Mutating a helical minibinder against a RESA N-terminal domain protein

The target is a Plasmodium RESA N-terminal domain-containing protein from Cicadellinae, possibly a single domain of it: MISAQKIIYRFINLFILTQLIFTIRVKDTNLPELGLRIKNTFEKPWGTTDQLIRDIFVYFEELEGIRKELKKGIREGLDPQTDLPDQFEKYLQVNKTGGPIHLHDTVNIRTLIDFYKWDRDNIDEFYELLQFTRETWKKMYALLNKDERPKELTFHEKLKQKLLARQTQKELEASDSIE

The starting binder, our first baseline, has 71 residues: SMTKEEIEKRMEEVEKLWYEADAVKYAAAKAYFTNGGKDPKLRKNLMKARAEYNRLFNEGLELLEMLIALQ

Computed backbone of the complex, before any changes:
């Protein structure tokens, strides 16, 4: 008998292993289609628990990847209100077609219990992930809609930072060509 | 064959123009994303503003490289 605890362990381990697996698998994910597929699964259940968990983790992994790219860009002087990464712009599309903010509203507990046979612990952990993702998405939206612009590096600071980055890249390339 | 003084004067001009271009880019980005991030006219205007912002930034970068090379 596959216990709920085993599904929970697979869920956690799959998240850690999924990052490794996706590093090995160089593949673009169509985030709007995946979001729609997850939404449709709750409206008309299909597949296995493993398939649902995989879709959910791929979706959250892509969202976390976009968040990490935005955070990295801000550290490097990107203005999040004006210089969004292409993937974050695609993120706005997901919000309108069943993105993470709306996923909470589309989840059907009866589907998880009756079709997928999840127990209370599995459901509780899933709702914690949904809440975490919803809060993350709200913070990212808030960066776009702030009334006041956050303080940024000056023109000269941005230039110096860019030249430093170019020097680092040159040194890395020279080292690689020697080896 | 610009002198140090010519480079510095142009840098001041580029900085002023860059801040003006930054304000235009900010307004265009706010309009586009506040309107849902889907309007192709607003996106085109944002991309035009980004292009001018980047053009001036790259000129500033070239001027800074010239100043460093003179030292």
């Amino acid at each position: 008998m596959i216990s709920a605890q085993k599904i929970i362990y697979r869920f956690i381990n799959l998240f850690i292993l999924t990052q490794l697996i996706f590093t090995i698998r160089v593949k673009d994910t169509n985030l709007p289609e995946l979001g729609l597929r997850i939404k449709n699964t709750f409206e008309k259940p299909w597949g296995t628990t493993d398939q649902l968990i995989r879709d959910i983790f791929v979706y959250f992994e892509e969202l976390e990847g976009i968040r990490k790219e935005l955070k990295k860009g801000i550290r490097e002087g990107l203005d999040p209100q004006t210089d969004l990464p292409d993937q974050f712009e695609k993120y706005l599309q997901v919000n309108k077609t069943g993105g993470p903010i709306h996923l909470h509203d589309t989840v059907n507990i009866r589907t998880l219990i009756d079709f997928y046979k999840w127990d209370r612990d599995n459901i509780d952990e899933f709702y914690e992930l949904l809440q975490f993702t919803r809060e993350t998405w709200k913070k990212m939206y808030a960066l776009l809609n702030k009334d006041e612009r956050p303080k940024e590096l000056t023109f000269h600071e941005k230039l110096k930072q860019k030249l430093l980055a170019r020097q680092t890249q040159k040194e890395l390339e020279a080292s690689d060509s020697i080896e | 064959s610009m002198t140090k003084e010519e480079i510095e004067k142009r840098m001041e001009e580029v900085e002023k123009l860059w801040y003006e271009a930054d304000a235009v880019k900010y307004a265009a980005a706010k309009a586009y994303f506040t309107n849902g991030g889907k309007d192709p006219k607003l996106r085109k205007n944002l991309m035009k503003a980004r292009a001018e912002y980047n053009r001036l930034f790259n000129e500033g970068l070239e001027l800074l490289e010239m100043l460093i090379a003179l030292q």

The binder's two helices lie against a target helix carrying Phe155, Lys158, Leu159, Lys162 and Leu163, and its first helix also reaches the target's Thr82 and Asp83. All structures and effects here come from computational prediction, and none has been measured in an assay. Throughout, mutated residues are the binder's, and the partners they touch are the target's.

We begin with Glu15→Leu, Lys25→Ile and Leu61→Met. In the first helix, Glu15 hydrogen-bonds to His156 and rests on Phe155, while Lys25 pairs with Asp83 and touches Thr82. In the second, Leu61 lies against Leu159, Lys162 and Leu163. Together the mutations hurt predicted binding badly, leaving no reliable pose. Neither leucine nor isoleucine can make the polar bonds being removed, which may be why.

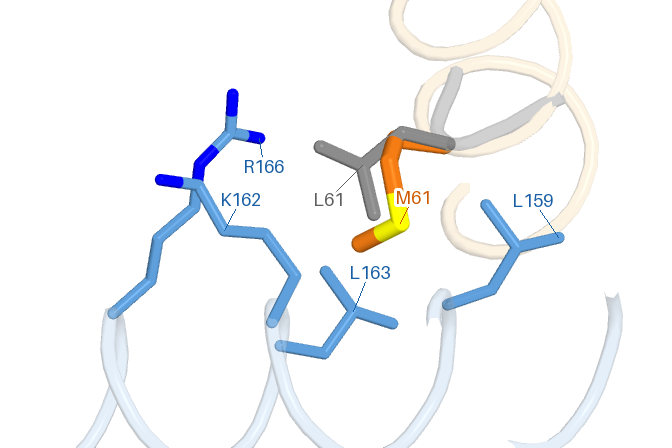
Leu61→Met beside Leu159, Lys162, Leu163 and Arg166, with the old side chain gray, the new one orange and target residues blue. Dashes in these pictures mark polar contacts in a single prediction; the text counts only contacts that most of the models share.

Asp22→Gln, Phe33→Val and Glu65→Gln alter salt bridges to Arg149 (from Asp22) and Arg166 (from Glu65), along with Phe33's contact with Leu84. This mutant should bind less avidly than the baseline. Its placement is uncertain, but neutral amides would be poorer partners for arginine than carboxylates are.

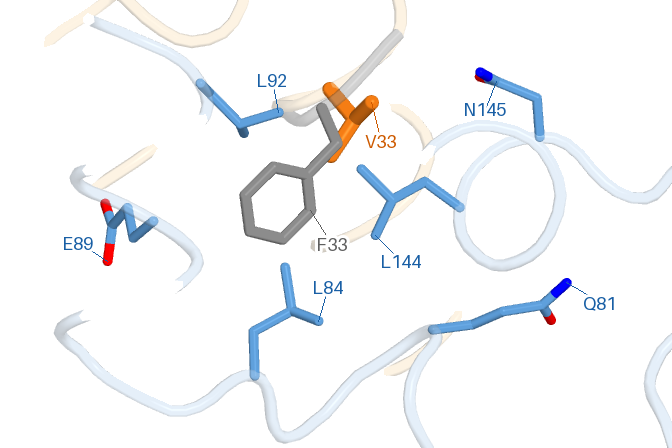
Phe33→Val near Leu84, Glu89 and Leu92.

Tyr19→Ile, Phe33→Ile and Phe57→Arg replace aromatic rings. Tyr19 packs against Phe155 and hydrogen-bonds to its backbone, Phe33 meets Leu84, and Phe57 sits among Phe155, Lys158, Leu159 and Lys162. The mutant will presumably bind much more weakly. It does not dock convincingly, and an arginine between target lysines is an obvious suspect.

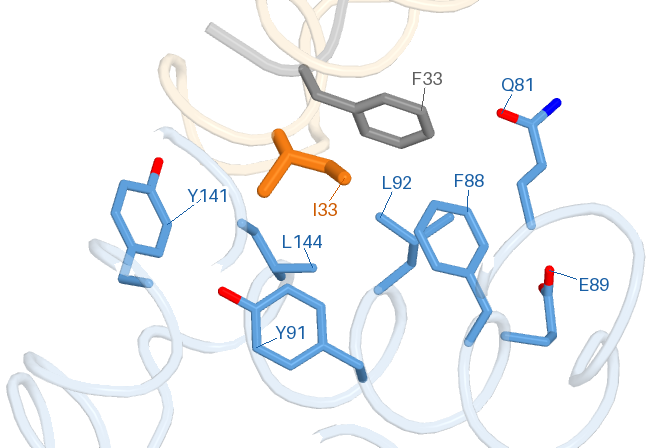
Phe33→Ile near Phe88, Tyr91 and Leu92.

Trp18→Gln changes a ring lying on Phe155 and Lys158, and Gly36→Tyr a loop residue that grazes Lys96. My read is probably a large loss in affinity. No clear pose emerges. Glutamine offers much less nonpolar surface than tryptophan, and the loop may also need glycine's flexibility.

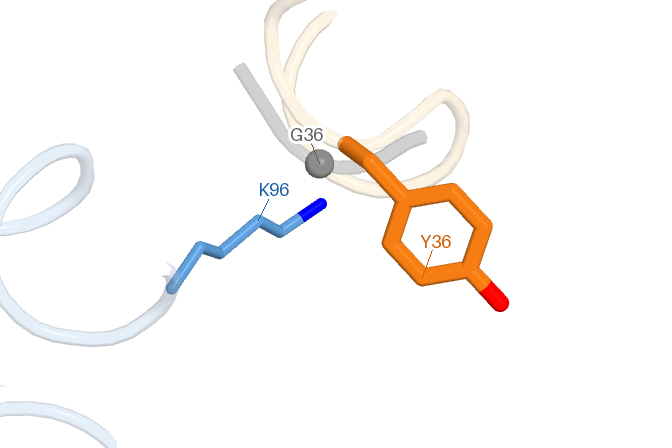
Gly36→Tyr beside Lys96.

Met11→Phe, Glu15→Leu and Tyr19→Thr run along one face of the first helix, where Met11 touches His156 and Leu159 and the other two hold Phe155. The modelled complex appears far less stable than the baseline. I have no trustworthy geometry, but leucine cannot hydrogen-bond to His156, and threonine is probably too short to reach the Phe155 backbone.

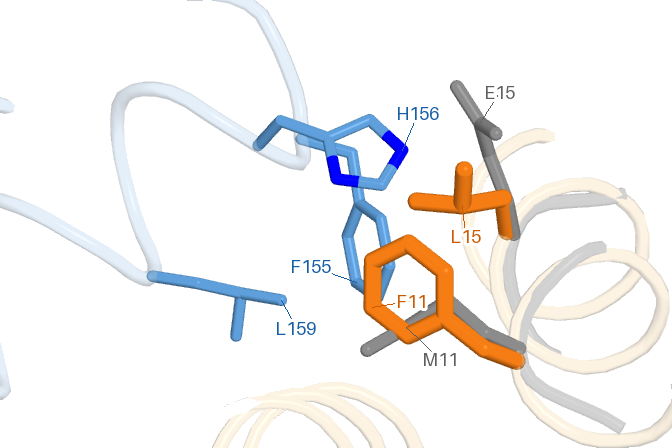
Met11→Phe and Glu15→Leu against Phe155, His156 and Leu159.

Next come Trp18→Tyr, Tyr26→Thr and Arg50→Ala. Trp18 covers Phe155 and Lys158, Tyr26 leans on Thr82 and Arg149, and Arg50, in the second helix, only brushes Thr82 and Asp83. These are predicted to make the binder bind worse. The pose is unresolved, though every side chain shrinks, so lost packing is plausible.

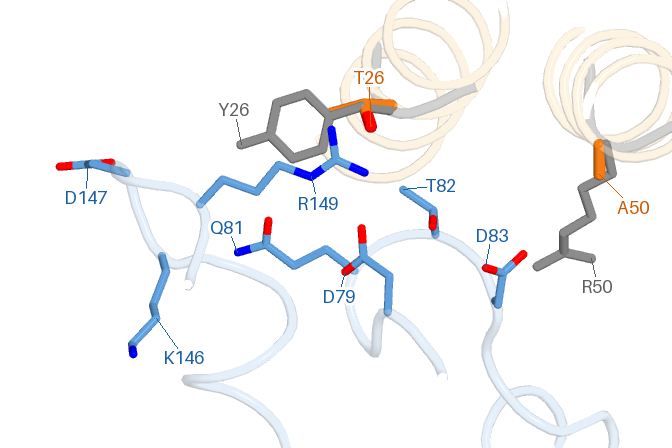
Tyr26→Thr and Arg50→Ala near Thr82, Asp83 and Arg149.

Glu15→Met and Lys25→Val, at the His156 and Asp83 contacts, come with Leu64→Gln, where the leucine meets Leu159, Lys160 and Leu163. The combination hurts computed binding. With no dependable pose, I cannot separate the loss of polar bonds from the loss of leucine packing.

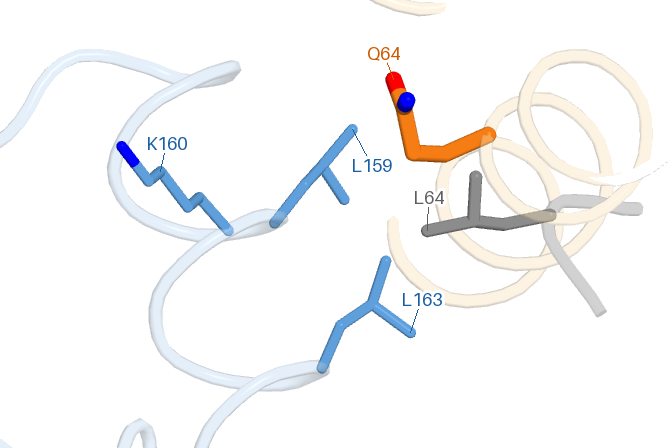
Leu64→Gln beside Leu159, Lys160 and Leu163.

Ala29→Ile and Lys30→Arg are neighbours in the first helix; Ala29 touches Thr82, and Lys30 has no consistent partner. This mutant should bind less avidly than the baseline. The model cannot place it firmly, and a branched side chain may crowd Thr82.

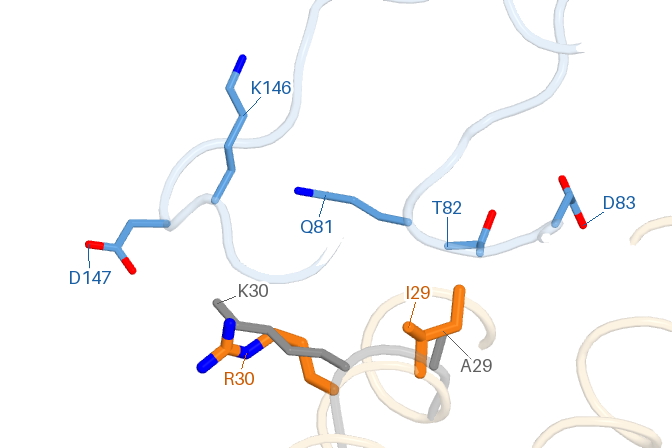
Ala29→Ile and Lys30→Arg near Gln81, Thr82 and Asp83.

Lys25→Tyr and Phe33→Met change the residues facing Asp83 and Leu84, respectively. Binding will presumably be weaker. The docking is ambiguous, and although tyrosine cannot keep the salt bridge, the methionine could matter as much.

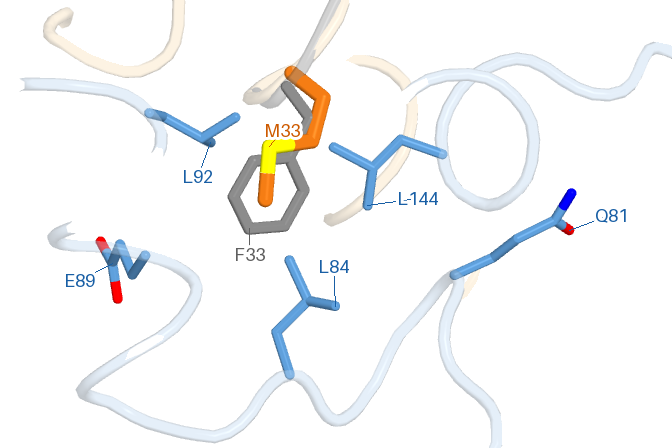
Phe33→Met near Leu84, Glu89 and Leu92.

Glu15→Tyr, at the contact with Phe155 and His156, is paired with Arg50→Asn, on the fringe of Thr82 and Asp83. I expect a large drop in affinity. No pose is credible. Since Arg50 makes so little contact, I suspect the bulky ring replacing glutamate, without being able to show it.

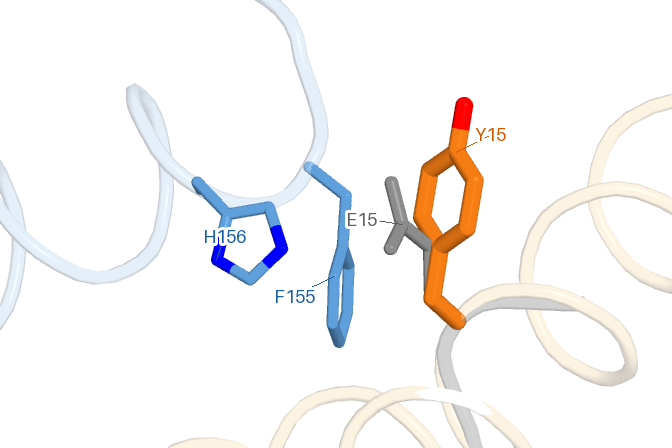
Glu15→Tyr beside Phe155 and His156.

Glu15→Leu returns with Ala29→Lys and Tyr32→Trp. Besides the His156 bond, these involve Ala29's contact with Thr82 and Tyr32's glancing one with Glu89. The predicted complex looks much less stable and has no settled arrangement. Losing Glu15 is again a candidate, as is extra bulk near Thr82.

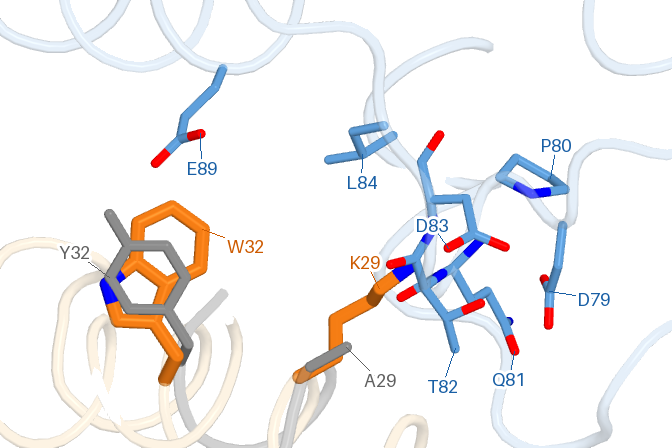
Ala29→Lys and Tyr32→Trp near Thr82, Asp83 and Glu89.

Lys30→Glu reverses the charge of an unengaged residue, while Leu64→Gln again alters the contact with Leu159, Lys160 and Leu163. The pair is predicted to improve binding and becomes the baseline. The pose shifts: Glu30 forms salt bridges with Arg67 and Lys71 and packs against Phe132, while Gln64 retains only Leu163. The binder's Lys25 now pairs with Glu128, and its Tyr26 lies on Phe132 and Glu135. An acid meeting a basic patch is an attractive explanation, but neither mutation is tested alone.

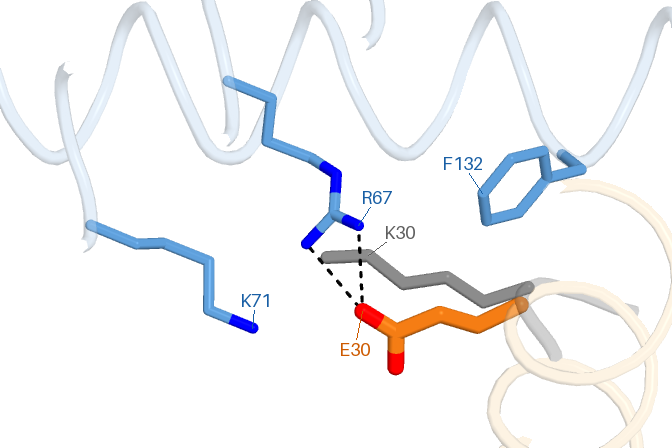
Lys30→Glu with Arg67, Lys71 and Phe132.

On this background we have Glu15→Leu and Phe33→Val. Glu15 still bonds to His156, and Phe33 now nestles among Phe60, Glu125, Glu128, Leu129 and Phe132. The mutations sharply reduce predicted binding. The pose becomes doubtful, perhaps because valine underfills that site while the hydrogen bond also goes.

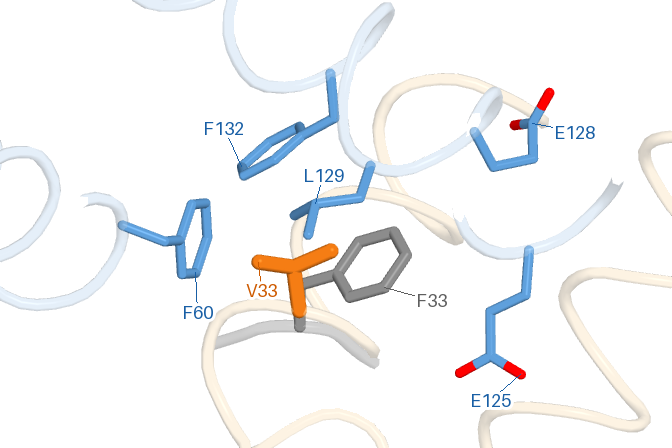
Phe33→Val among Phe60, Glu125, Glu128, Leu129 and Phe132.

Arg50→His changes what is now a salt bridge to Glu128, and Leu61→Ala the packing against Leu159, Lys162 and Leu163. This mutant should bind far less avidly. It finds no firm position; histidine is shorter and mostly neutral, and alanine would likely leave a gap.

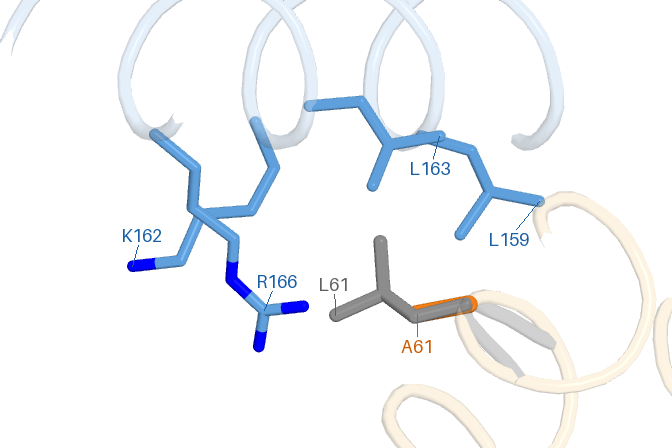
Leu61→Ala facing Leu159, Lys162, Leu163 and Arg166.

Tyr19→Ile and Phe57→Lys change rings that flank Phe155, and Gly37→Leu a loop residue just within reach of Glu125. Binding will presumably be much weaker. The placement is unreliable, but as with arginine earlier, position 57 puts a positive charge beside Lys158 and Lys162, and Tyr19's hydrogen bond is gone too.

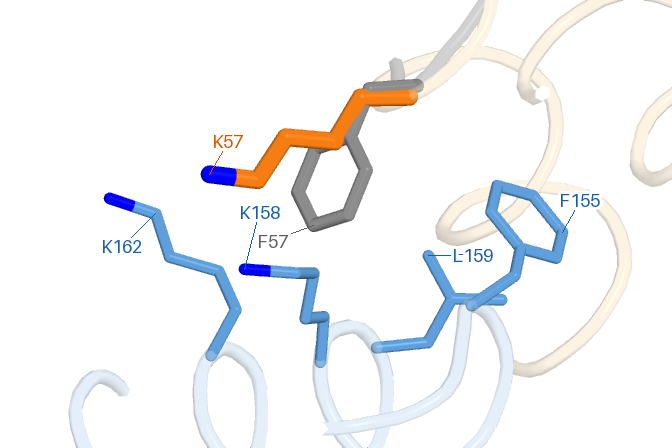
Phe57→Lys among Phe155, Lys158, Leu159 and Lys162.

Asp22→Lys, Lys25→Val and Phe33→Trp all fall in the first helix. Asp22 skims Gln131, Lys25 bonds to Glu128 and Gln131, and Phe33 occupies the site by Phe60 and Phe132. My read is probably a large gain in affinity, and this becomes the baseline.

The pose shifts again. Lys22 forms salt bridges with Asp79 and Glu152 and hydrogen-bonds to Thr82, despite the like charge of the target's Lys158 nearby. Val25 rests on Thr82, and Trp33 spreads over Glu89, Leu92 and Gln93. The binder's Tyr26 leaves Phe132, Glu135 and Thr136 to bond with Asp79. Charge complementarity and a broader ring plausibly favor this placement, though the credit cannot be divided. Val25 and Gln64 both appeared in an earlier mutant that fared worse, so their surroundings seem to matter.

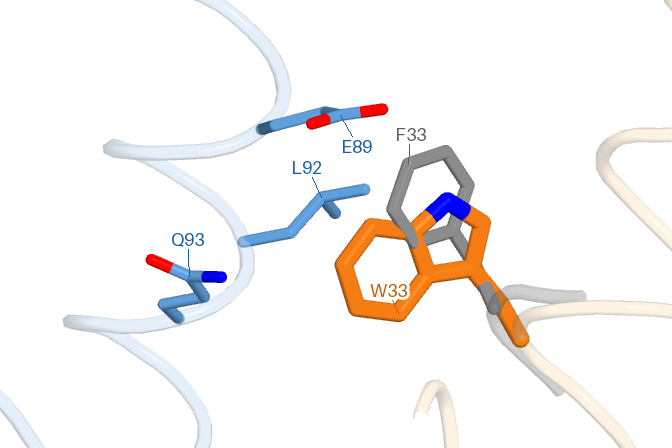
Phe33→Trp against Glu89, Leu92 and Gln93.

Lys22→Asp restores the original residue at the contact with Asp79 and Glu152, and Tyr53→Arg replaces a second-helix ring that hydrogen-bonds to Thr82 and Asp83. The modelled complex appears far less stable than the baseline. No pose is well supported. Aspartate would face acidic neighbours here, and arginine may not reproduce the tyrosine's fit.

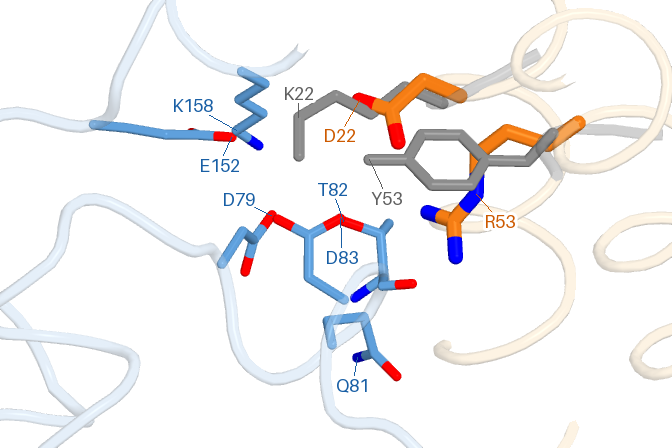
Lys22→Asp and Tyr53→Arg near Asp79, Thr82, Asp83 and Glu152.

Glu15→Lys reverses the charge beside His156, and Arg50→Ile changes a residue that now lies on Pro85 and pairs with Glu89. These are expected to make binding much worse. The model gives no secure pose, and losing both polar interactions is the likely cause.

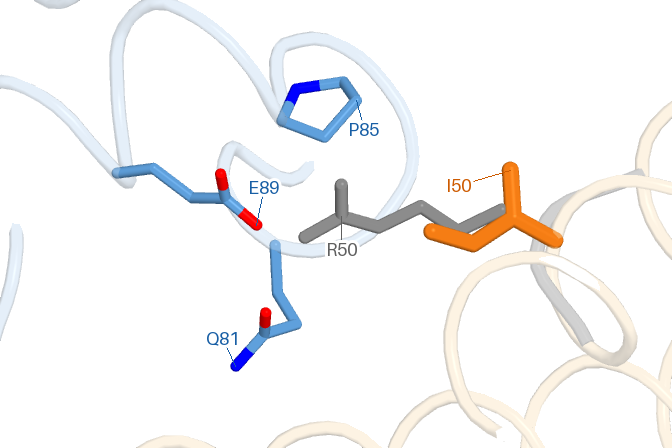
Arg50→Ile near Gln81, Pro85 and Glu89.

The best design carries Asp22→Lys, Lys25→Val, Lys30→Glu, Phe33→Trp and Leu64→Gln. It has a confidently modelled interface and is predicted to bind far better than the start: SMTKEEIEKRMEEVEKLWYEAKAVVYAAAEAYWTNGGKDPKLRKNLMKARAEYNRLFNEGLELQEMLIALQ

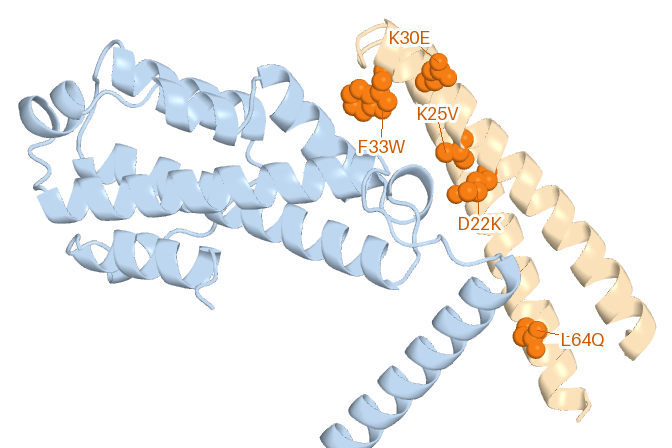
The final complex, target pale blue and binder pale orange, with side chains that differ from the start as orange spheres.

The predictions favor keeping a largely hydrophobic face against the target's Phe155 to Leu163 stretch, made of the binder's Met11, Trp18, Tyr19, Phe57 and Leu61. Polar bonds edge it, from Glu15 to His156, Tyr19 to the Phe155 backbone, and Glu65 to Arg166. Glutamine is tolerated at 64.

Across the rest of the site, they favor positive charge opposite the target's acids: Lys22 for Asp79 and Glu152, and Arg43 and Arg50 for Glu89. The binder's Tyr26 and Tyr53 supply packing and hydrogen bonds around Asp79, Thr82 and Asp83, Val25 sits on Thr82, Trp33 covers Leu92, and the Gly36 backbone bonds to Lys96. Glu30 has no steady partner in the final pose, so its earlier salt bridges are no requirement.

They argue against replacing Glu15 or Arg50, putting positive charge at 57, shrinking the side chains at 18, 19 or 61, and returning an acid to 22 in this pose. Every mutant combines mutations, so these are inferences about individual positions, and whether any of the designs really binds is unknown.